The target was the Halobacterial output domain-containing protein from Dolichocephalovirinae.

Target sequence: MAEVLNVEFHVLDAVDDAVDYLTTQTAAEARAQELYEATGERHVVEQVTYYATDRVVLAAFPPYPEEDEDL

Starting minibinder sequence: SREERRKVRAVVRRATLVLHEAFNEILRRVKQGEISIEEGEEQLDEVVAEVIREILESDLPEPVKERLVSRRRQRGERMKSLLRSLAS

Predicted structure:
């Protein structure tokens, strides 16, 4: 599996623009609810994950025999 | 209006994608030693400027452009801080 370097929780407004960034899902959900109550507009909690690599092969069927796929 | 909102969302989604993809590539290059952290920060600034230019060239209302630009500057500074944290 890819190594996770960091996780952010973004609070998105009605046009999908991030208006706040929290370190936990619970905090982001509380903030999104607060913003919904204050504005009347839907807010979304989005998880953004930063990996050690930009791609990960999870499985091949059948397994790769020996082909070199490295950059 | 609904059409205006759709236009704003399209601009925002493109800007978000461009920045996210650029950040991941810059982070990879820094961690692999291809560029320094300082070079990575300069490249992030360049991408943020490109995204800001696209927002300013859009046909969105000026108050909307100002808000989106301000948020991109803030995001850019946050991304540079994140780059230093993750690259160390």
């Amino acid at each position: 599996m890819a190594e996770v370097l960091n996780v952010e929780f973004h609070v998105l407004d009605a046009v999908d623009d991030a208006v706040d960034y929290l370190t936990t899902q619970t905090a982001a959900e509380a903030r999104a609810q607060e913003l919904y109550e204050a504005t009347g507009e839907r807010h979304v909690v989005e998880q953004v994950t930063y990996y050690a690599t930009d791609r990960v092969v999870l499985a091949a069927f059948p397994p790769y025999p020996e082909e070199d796929e490295d950059l | 209006s609904r059409e205006e909102r759709r236009k704003v969302r399209a601009v925002v989604r493109r800007a978000t994608l461009v920045l996210h993809e650029a950040f991941n590539e810059i982070l990879r290059r820094v961690k692999q030693g291809e560029i320094s952290i300082e070079e990575g920060e300069e490249q992030l600034d360049e991408v943020v400027a490109e995204v800001i230019r696209e927002i300013l060239e859009s046909d969105l209302p000026e108050p909307v452009k100002e808000r989106l630009v301000s948020r991109r500057r803030q995001r850019g500074e946050r991304m540079k801080s994140l780059l230093r944290s993750l690259a160390s």

All structures and outcomes described here were computed, and none reflects a measured affinity.

The first mutant of the binder, Val12→Trp/Arg13→Lys/Arg78→Tyr, was predicted to be very harmful. In the starting design, Val12 and Arg13 of helix 1 lay against target Asp17 and Asp16, respectively, with Arg13 forming a salt bridge. Arg78 of helix 3 paired with target Glu8 and rested on Tyr21. The mutant could not be placed reliably on the target. Crowding by tryptophan and loss of the charge at 78 were both plausible causes, and the starting design remained the running best.

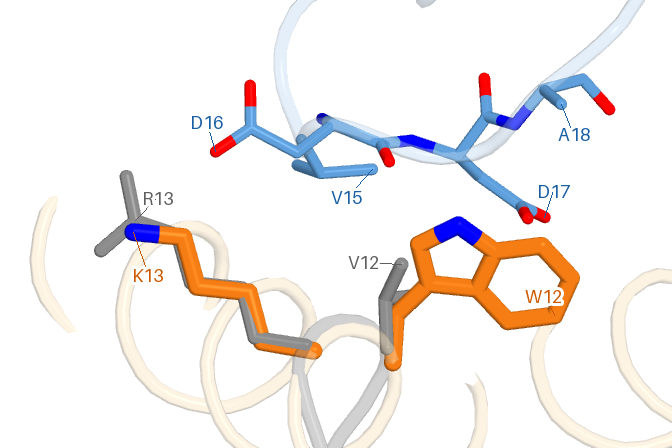
Val12→Trp/Arg13→Lys overlaid on the earlier pose near target Val15, Asp16, Asp17 and Ala18, with old side chains gray, new ones orange and target residues blue. In every panel, a dashed line is a polar contact in that particular model; some don't hold up in repeat predictions, and the text doesn't count them.

With Phe23→Trp/Arg71→Gln/Arg72→Met, computed binding went down sharply. Phe23 had packed against target Tyr50, while in helix 3 Arg71 had formed salt bridges with target Asp13 and Asp17, and Arg72 with Asp17. No dependable pose emerged. Removing neighboring positive charges from an acidic loop may have been costly, although the larger ring at 23 could also have contributed.

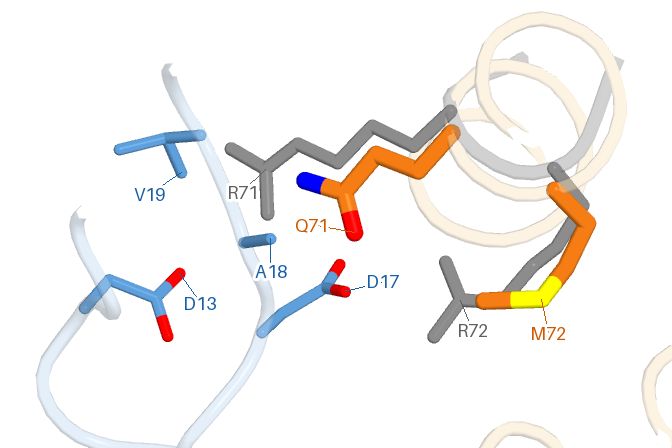
Arg71→Gln/Arg72→Met overlaid on the earlier pose beside target Asp13, Asp17, Ala18 and Val19.

Arg75→Phe alone was predicted to be harmful. This helix 3 arginine had reached across the target's strands, pairing with Glu8, lying on Tyr21 and hydrogen bonding to Tyr50. Phenylalanine could supply neither polar interaction, and its rigid ring may have fitted poorly, but the pose was too uncertain to tell.

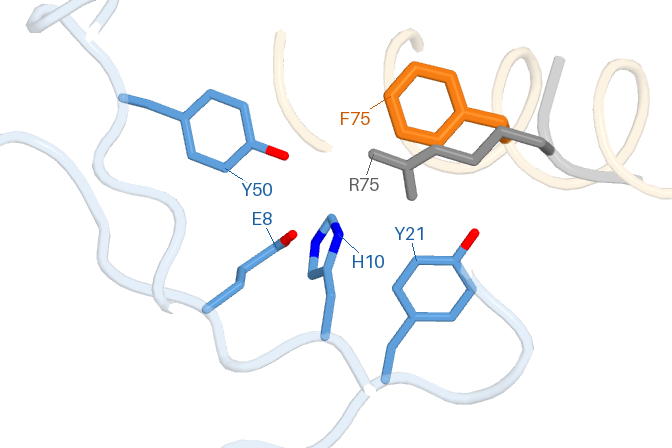
Arg75→Phe with target Glu8, His10, Tyr21 and Tyr50.

Arg5→Met/Thr16→Arg/Pro63→Ala left computed binding essentially unchanged and was not retained. In helix 1, Met5 gave up a salt bridge with target Glu41, kept the contact with Val15 and added Ala14. Where Thr16 had made no persistent contact, Arg16 packed on target Leu12, hydrogen bonded to the Asp16 backbone and paired with Glu46. Position 63 stayed off the interface. Gains and losses may have cancelled.

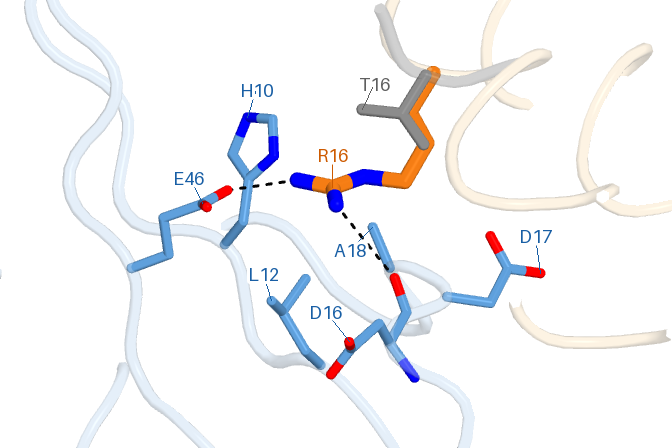
Thr16→Arg with target His10, Leu12, Asp16, Asp17, Ala18 and Glu46.

Computed binding went down with Arg71→Asp, which yielded no trustworthy pose. The mutation put a carboxylate where arginine had paired with target Asp13 and Asp17, so repulsion from the acidic loop was a likely explanation.

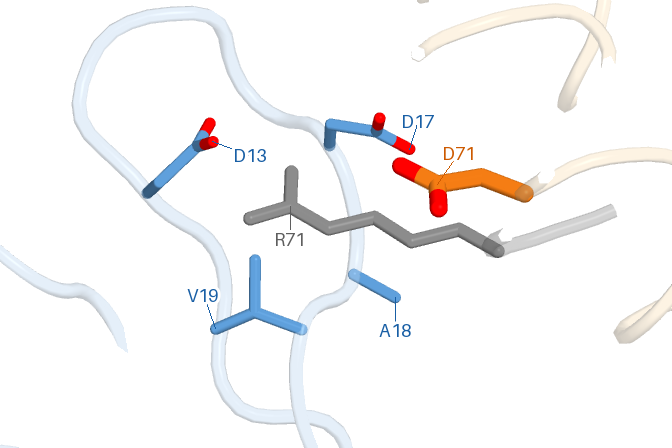
Arg71→Asp with target Asp13, Asp17, Ala18 and Val19.

Arg78→Tyr, now on its own, was predicted to be harmful, though less so than the first mutant. The arginine had bridged to target Glu8 and packed on Tyr21, whereas the tyrosine mutant had no well-defined placement. A long, neutral ring apparently made a poor substitute at this site.

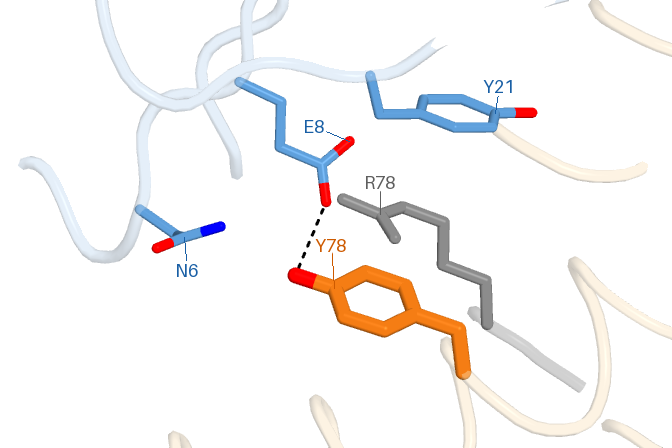
Arg78→Tyr with target Asn6, Glu8 and Tyr21.

Asn24→Thr was predicted to be helpful and became the running best. In helix 1, Asn24 had only grazed target Tyr50, and Thr24 only grazed Asp54. Such marginal contacts did not explain the gain.

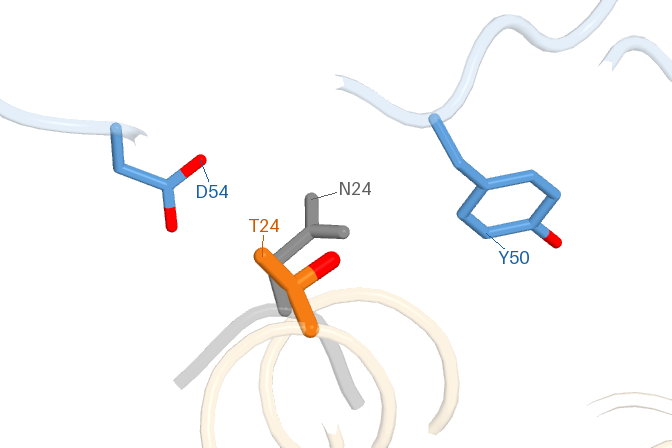
Asn24→Thr with target Tyr50 and Asp54.

On this background, Val12→Glu/Leu86→Ala sent computed binding far down. Val12 had rested on target Asp17, and Leu86, near the end of helix 3, on target Leu5 and Asn6. The mutant's position on the target was unresolved. Glutamate probably clashed in charge with the acidic loop while alanine removed nonpolar surface at the opposite end of the interface, but their effects could not be separated.

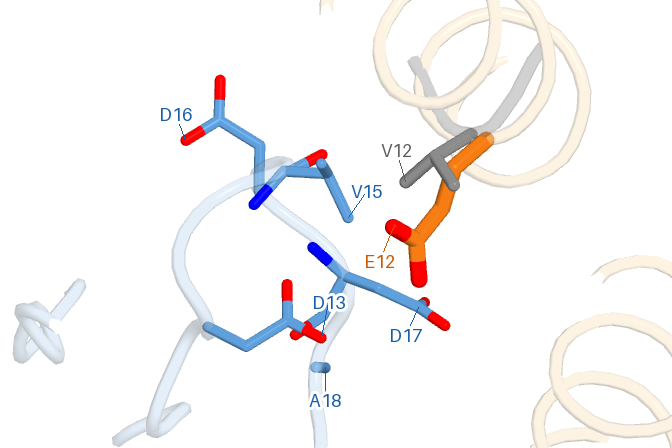
Val12→Glu overlaid on the earlier pose near target Asp13, Val15, Asp16, Asp17 and Ala18.

Computed binding went up with Pro63→Ala/Arg78→His/Met79→His, and all three helix 3 mutations were carried forward. Arg78 had by this stage only packed on target Tyr21, whereas His78 kept that contact and also packed against and hydrogen bonded to Glu8. His79 brushed target Tyr50, where methionine had made no lasting contact, and Ala63 remained away from the target. Elsewhere, binder Arg71 gained packing on target Asp17, Arg9 lost its salt bridge with Asp16, and Arg75 lost its polar links to Glu8 and Tyr50. The compact, polar imidazole may have suited position 78 better than tyrosine had, although its contribution was not isolated.

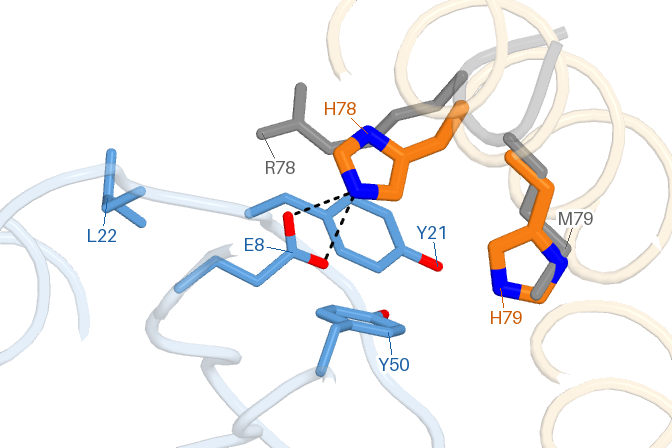
Arg78→His/Met79→His with target Glu8, Tyr21, Leu22 and Tyr50.

Val8→Trp/Val12→Gly was predicted to be highly harmful. Trp8 packed on target Val15 just as valine had, but Gly12 lost the contact with Asp17. Binder Arg9 regained its salt bridge with target Asp16, evidently without compensating. Glycine may have left a gap and destabilized helix 1, though a cost from the bulky tryptophan could not be excluded.

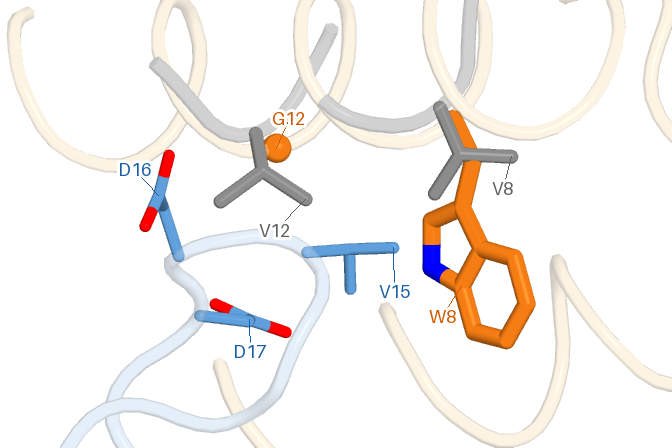
Val8→Trp/Val12→Gly with target Val15, Asp16 and Asp17.

Introduced by itself, Thr16→Arg drove computed binding steeply down. Arg16 again replaced a noncontacting threonine and engaged target Leu12, Glu46 and the Asp16 backbone. This time the binder shifted, with its Arg13 gaining packing on target Asp16 and its Arg71 losing packing on Asp17. The new local contacts looked favorable, so the penalty may have come from the altered pose on this background.

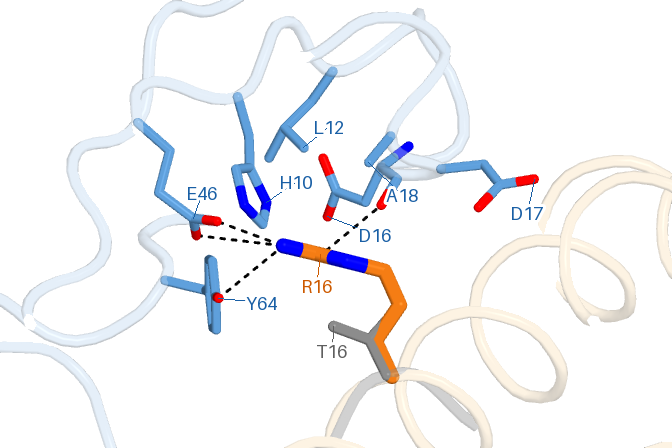
Thr16→Arg, with the old binder overlaid on the new pose, near target His10, Leu12, Asp16, Asp17, Ala18, Glu46 and Tyr64.

A large drop in computed binding followed Arg75→Lys/Leu82→Glu. Lys75 packed on target Tyr21, which arginine had been touching only lightly. In helix 3, Glu82 gave up leucine's packing on target Tyr50 and hydrogen bonded to Asn6, but sat against the like-charged Glu8. The binder also lost the His78 hydrogen bond to target Glu8, the Arg5 salt bridge with Glu41 and the Arg71 packing on Asp17. New links from binder Arg9 to target Asp16 and from Lys31 to the Leu5 backbone did not make up for this. Repulsion at Glu8 seemed the likeliest cause.

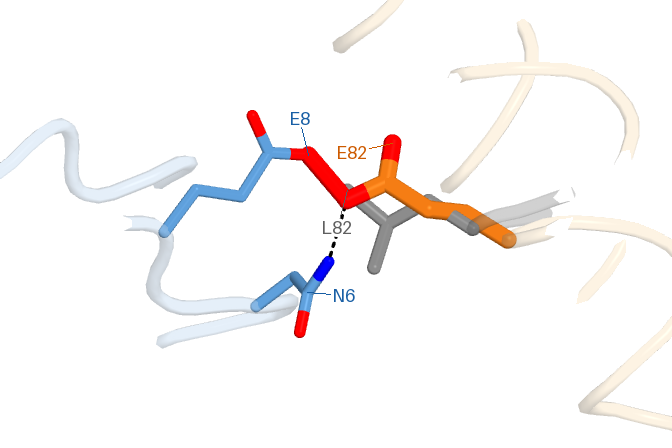
Leu82→Glu, with the old binder overlaid on the new pose, near target Asn6 and Glu8.

Arg5→Met/Arg71→Ala was predicted to be harmful. Met5 again exchanged the salt bridge with target Glu41 for packing on Ala14 and Val15. Arg71 had paired with target Asp13 and Asp17 and packed on Asp17 and Val19, whereas alanine scarcely reached Asp17. Because Met5 had appeared earlier in a harmless combination, truncation at 71 was the stronger suspect.

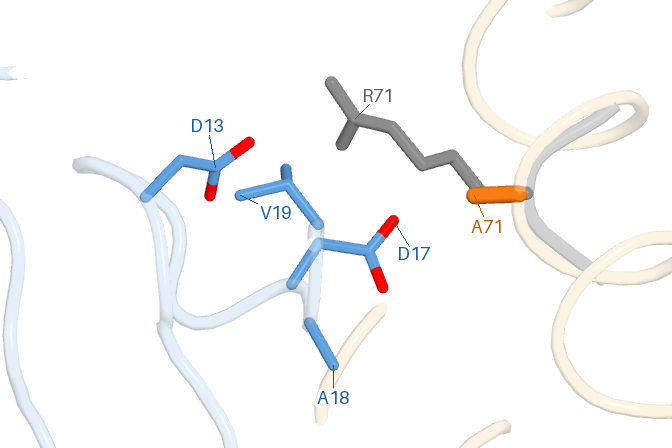
Arg71→Ala with target Asp13, Asp17, Ala18 and Val19.

Lys31→Val/Arg71→Leu raised computed binding and became the running best. Leu71 gave up arginine's salt bridges but preserved the packing on target Asp17 and Val19. In helix 1, Val31 made only glancing contact with target Leu5, on which lysine had packed. Nearby, binder Leu27 gained packing on target Tyr50 and Arg28 hydrogen bonded to the Tyr51 backbone, while Arg9 recovered its salt bridge with Asp16. Compared with alanine, leucine suggested that nonpolar bulk could stand in for charge at 71, although either mutation might have produced the gain.

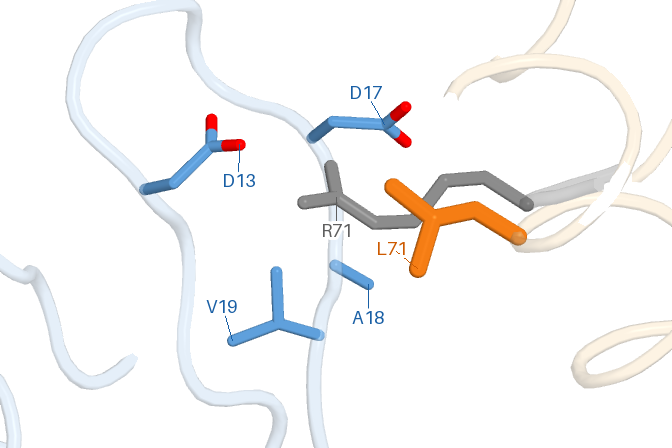
Arg71→Leu with target Asp13, Asp17, Ala18 and Val19.

For Val12→Asp/Arg75→Val, the prediction was strongly harmful. The original side chains had packed on target Asp17 and Tyr21, respectively, and no credible pose survived their replacement. Aspartate probably repelled the acidic loop, and β-branched valine may have been unfavorable within helix 3.

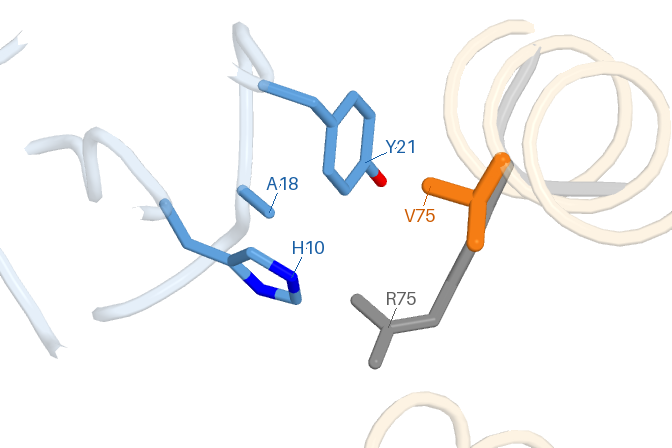
Arg75→Val overlaid on the earlier pose near target His10, Ala18 and Tyr21.

Thr16→Arg/Leu19→Glu/Arg75→Ala was predicted to be harmless, but offered no gain and was not kept. Thr16 had skimmed target Asp17, whereas Arg16 hydrogen bonded to His10 and paired with Glu46. Position 19 in helix 1 made no stable contact as either residue, and Ala75 retained little of the packing on target Tyr21. Arg75 was therefore dispensable in this setting, perhaps because Arg16 compensated or used the space it vacated.

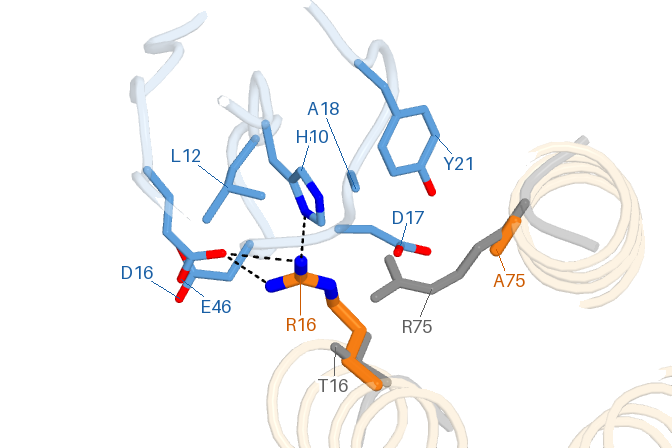
Thr16→Arg/Arg75→Ala with target His10, Leu12, Asp16, Asp17, Ala18, Tyr21 and Glu46.

Computed binding went down greatly with Arg67→Lys/Leu82→Glu, and the complex could not be modelled with confidence. Arg67 in helix 3 had formed a salt bridge with target Asp13, and Leu82 had lain loosely beside target Asn6, Glu8 and Tyr50. Since lysine conserved the positive charge, the acid near Glu8 was again the more probable cause, though it was never tested alone.

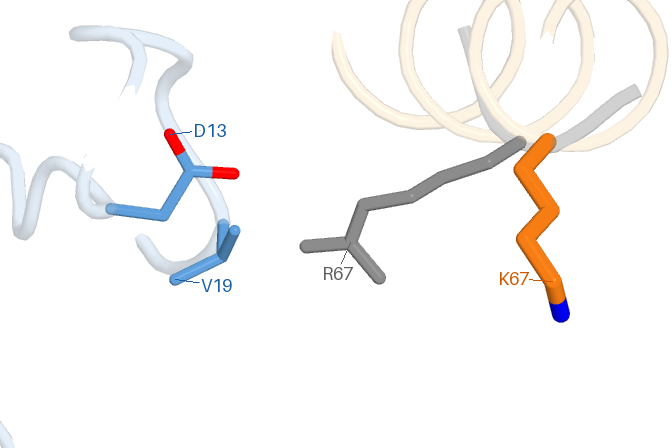
Arg67→Lys overlaid on the earlier pose near target Asp13 and Val19.

The best design overall carried Asn24→Thr/Lys31→Val/Pro63→Ala/Arg71→Leu/Arg78→His/Met79→His. Its interface was modelled with confidence, and its computed binding was far above that of the starting design.

Final sequence: SREERRKVRAVVRRATLVLHEAFTEILRRVVQGEISIEEGEEQLDEVVAEVIREILESDLPEAVKERLVSLRRQRGEHHKSLLRSLAS

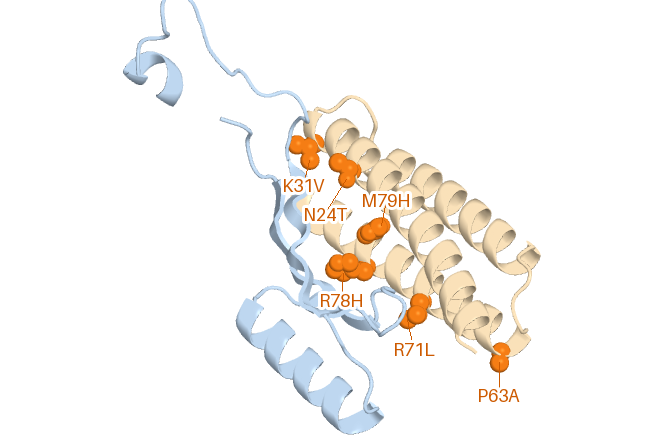
The final complex, with the target pale blue, the binder pale orange and side chains differing from the start as orange spheres.

Overall, the predictions favored a binder that met the target's acidic loops with positive charge: Arg9 and Arg13 at Asp16, Arg67 at Asp13, Arg72 at Asp17 and Arg5 at Glu41. Among these charges they favored modest nonpolar side chains, with Val8 on target Val15, Val12 on Asp17 and Leu71 on Asp17 and Val19. Along the target's strands, binder His20, Phe23 and Leu27 covered Tyr50, Arg28 bonded to the Tyr51 backbone, and Leu86 rested on Asn6. Binder Arg75 and His78 lay on target Tyr21, with the histidine also hydrogen bonding to Glu8. Threonine was preferred over asparagine at 24, for reasons that remained unclear.

The predictions disfavored aspartate at 71, phenylalanine at 75 and tyrosine at 78. Every mutant that replaced Val12 or put glutamate at 82 also fared much worse, although always alongside other mutations. Arginine at 16 added contacts but never improved computed binding, so an extra salt bridge was not in itself a reason to keep a mutation.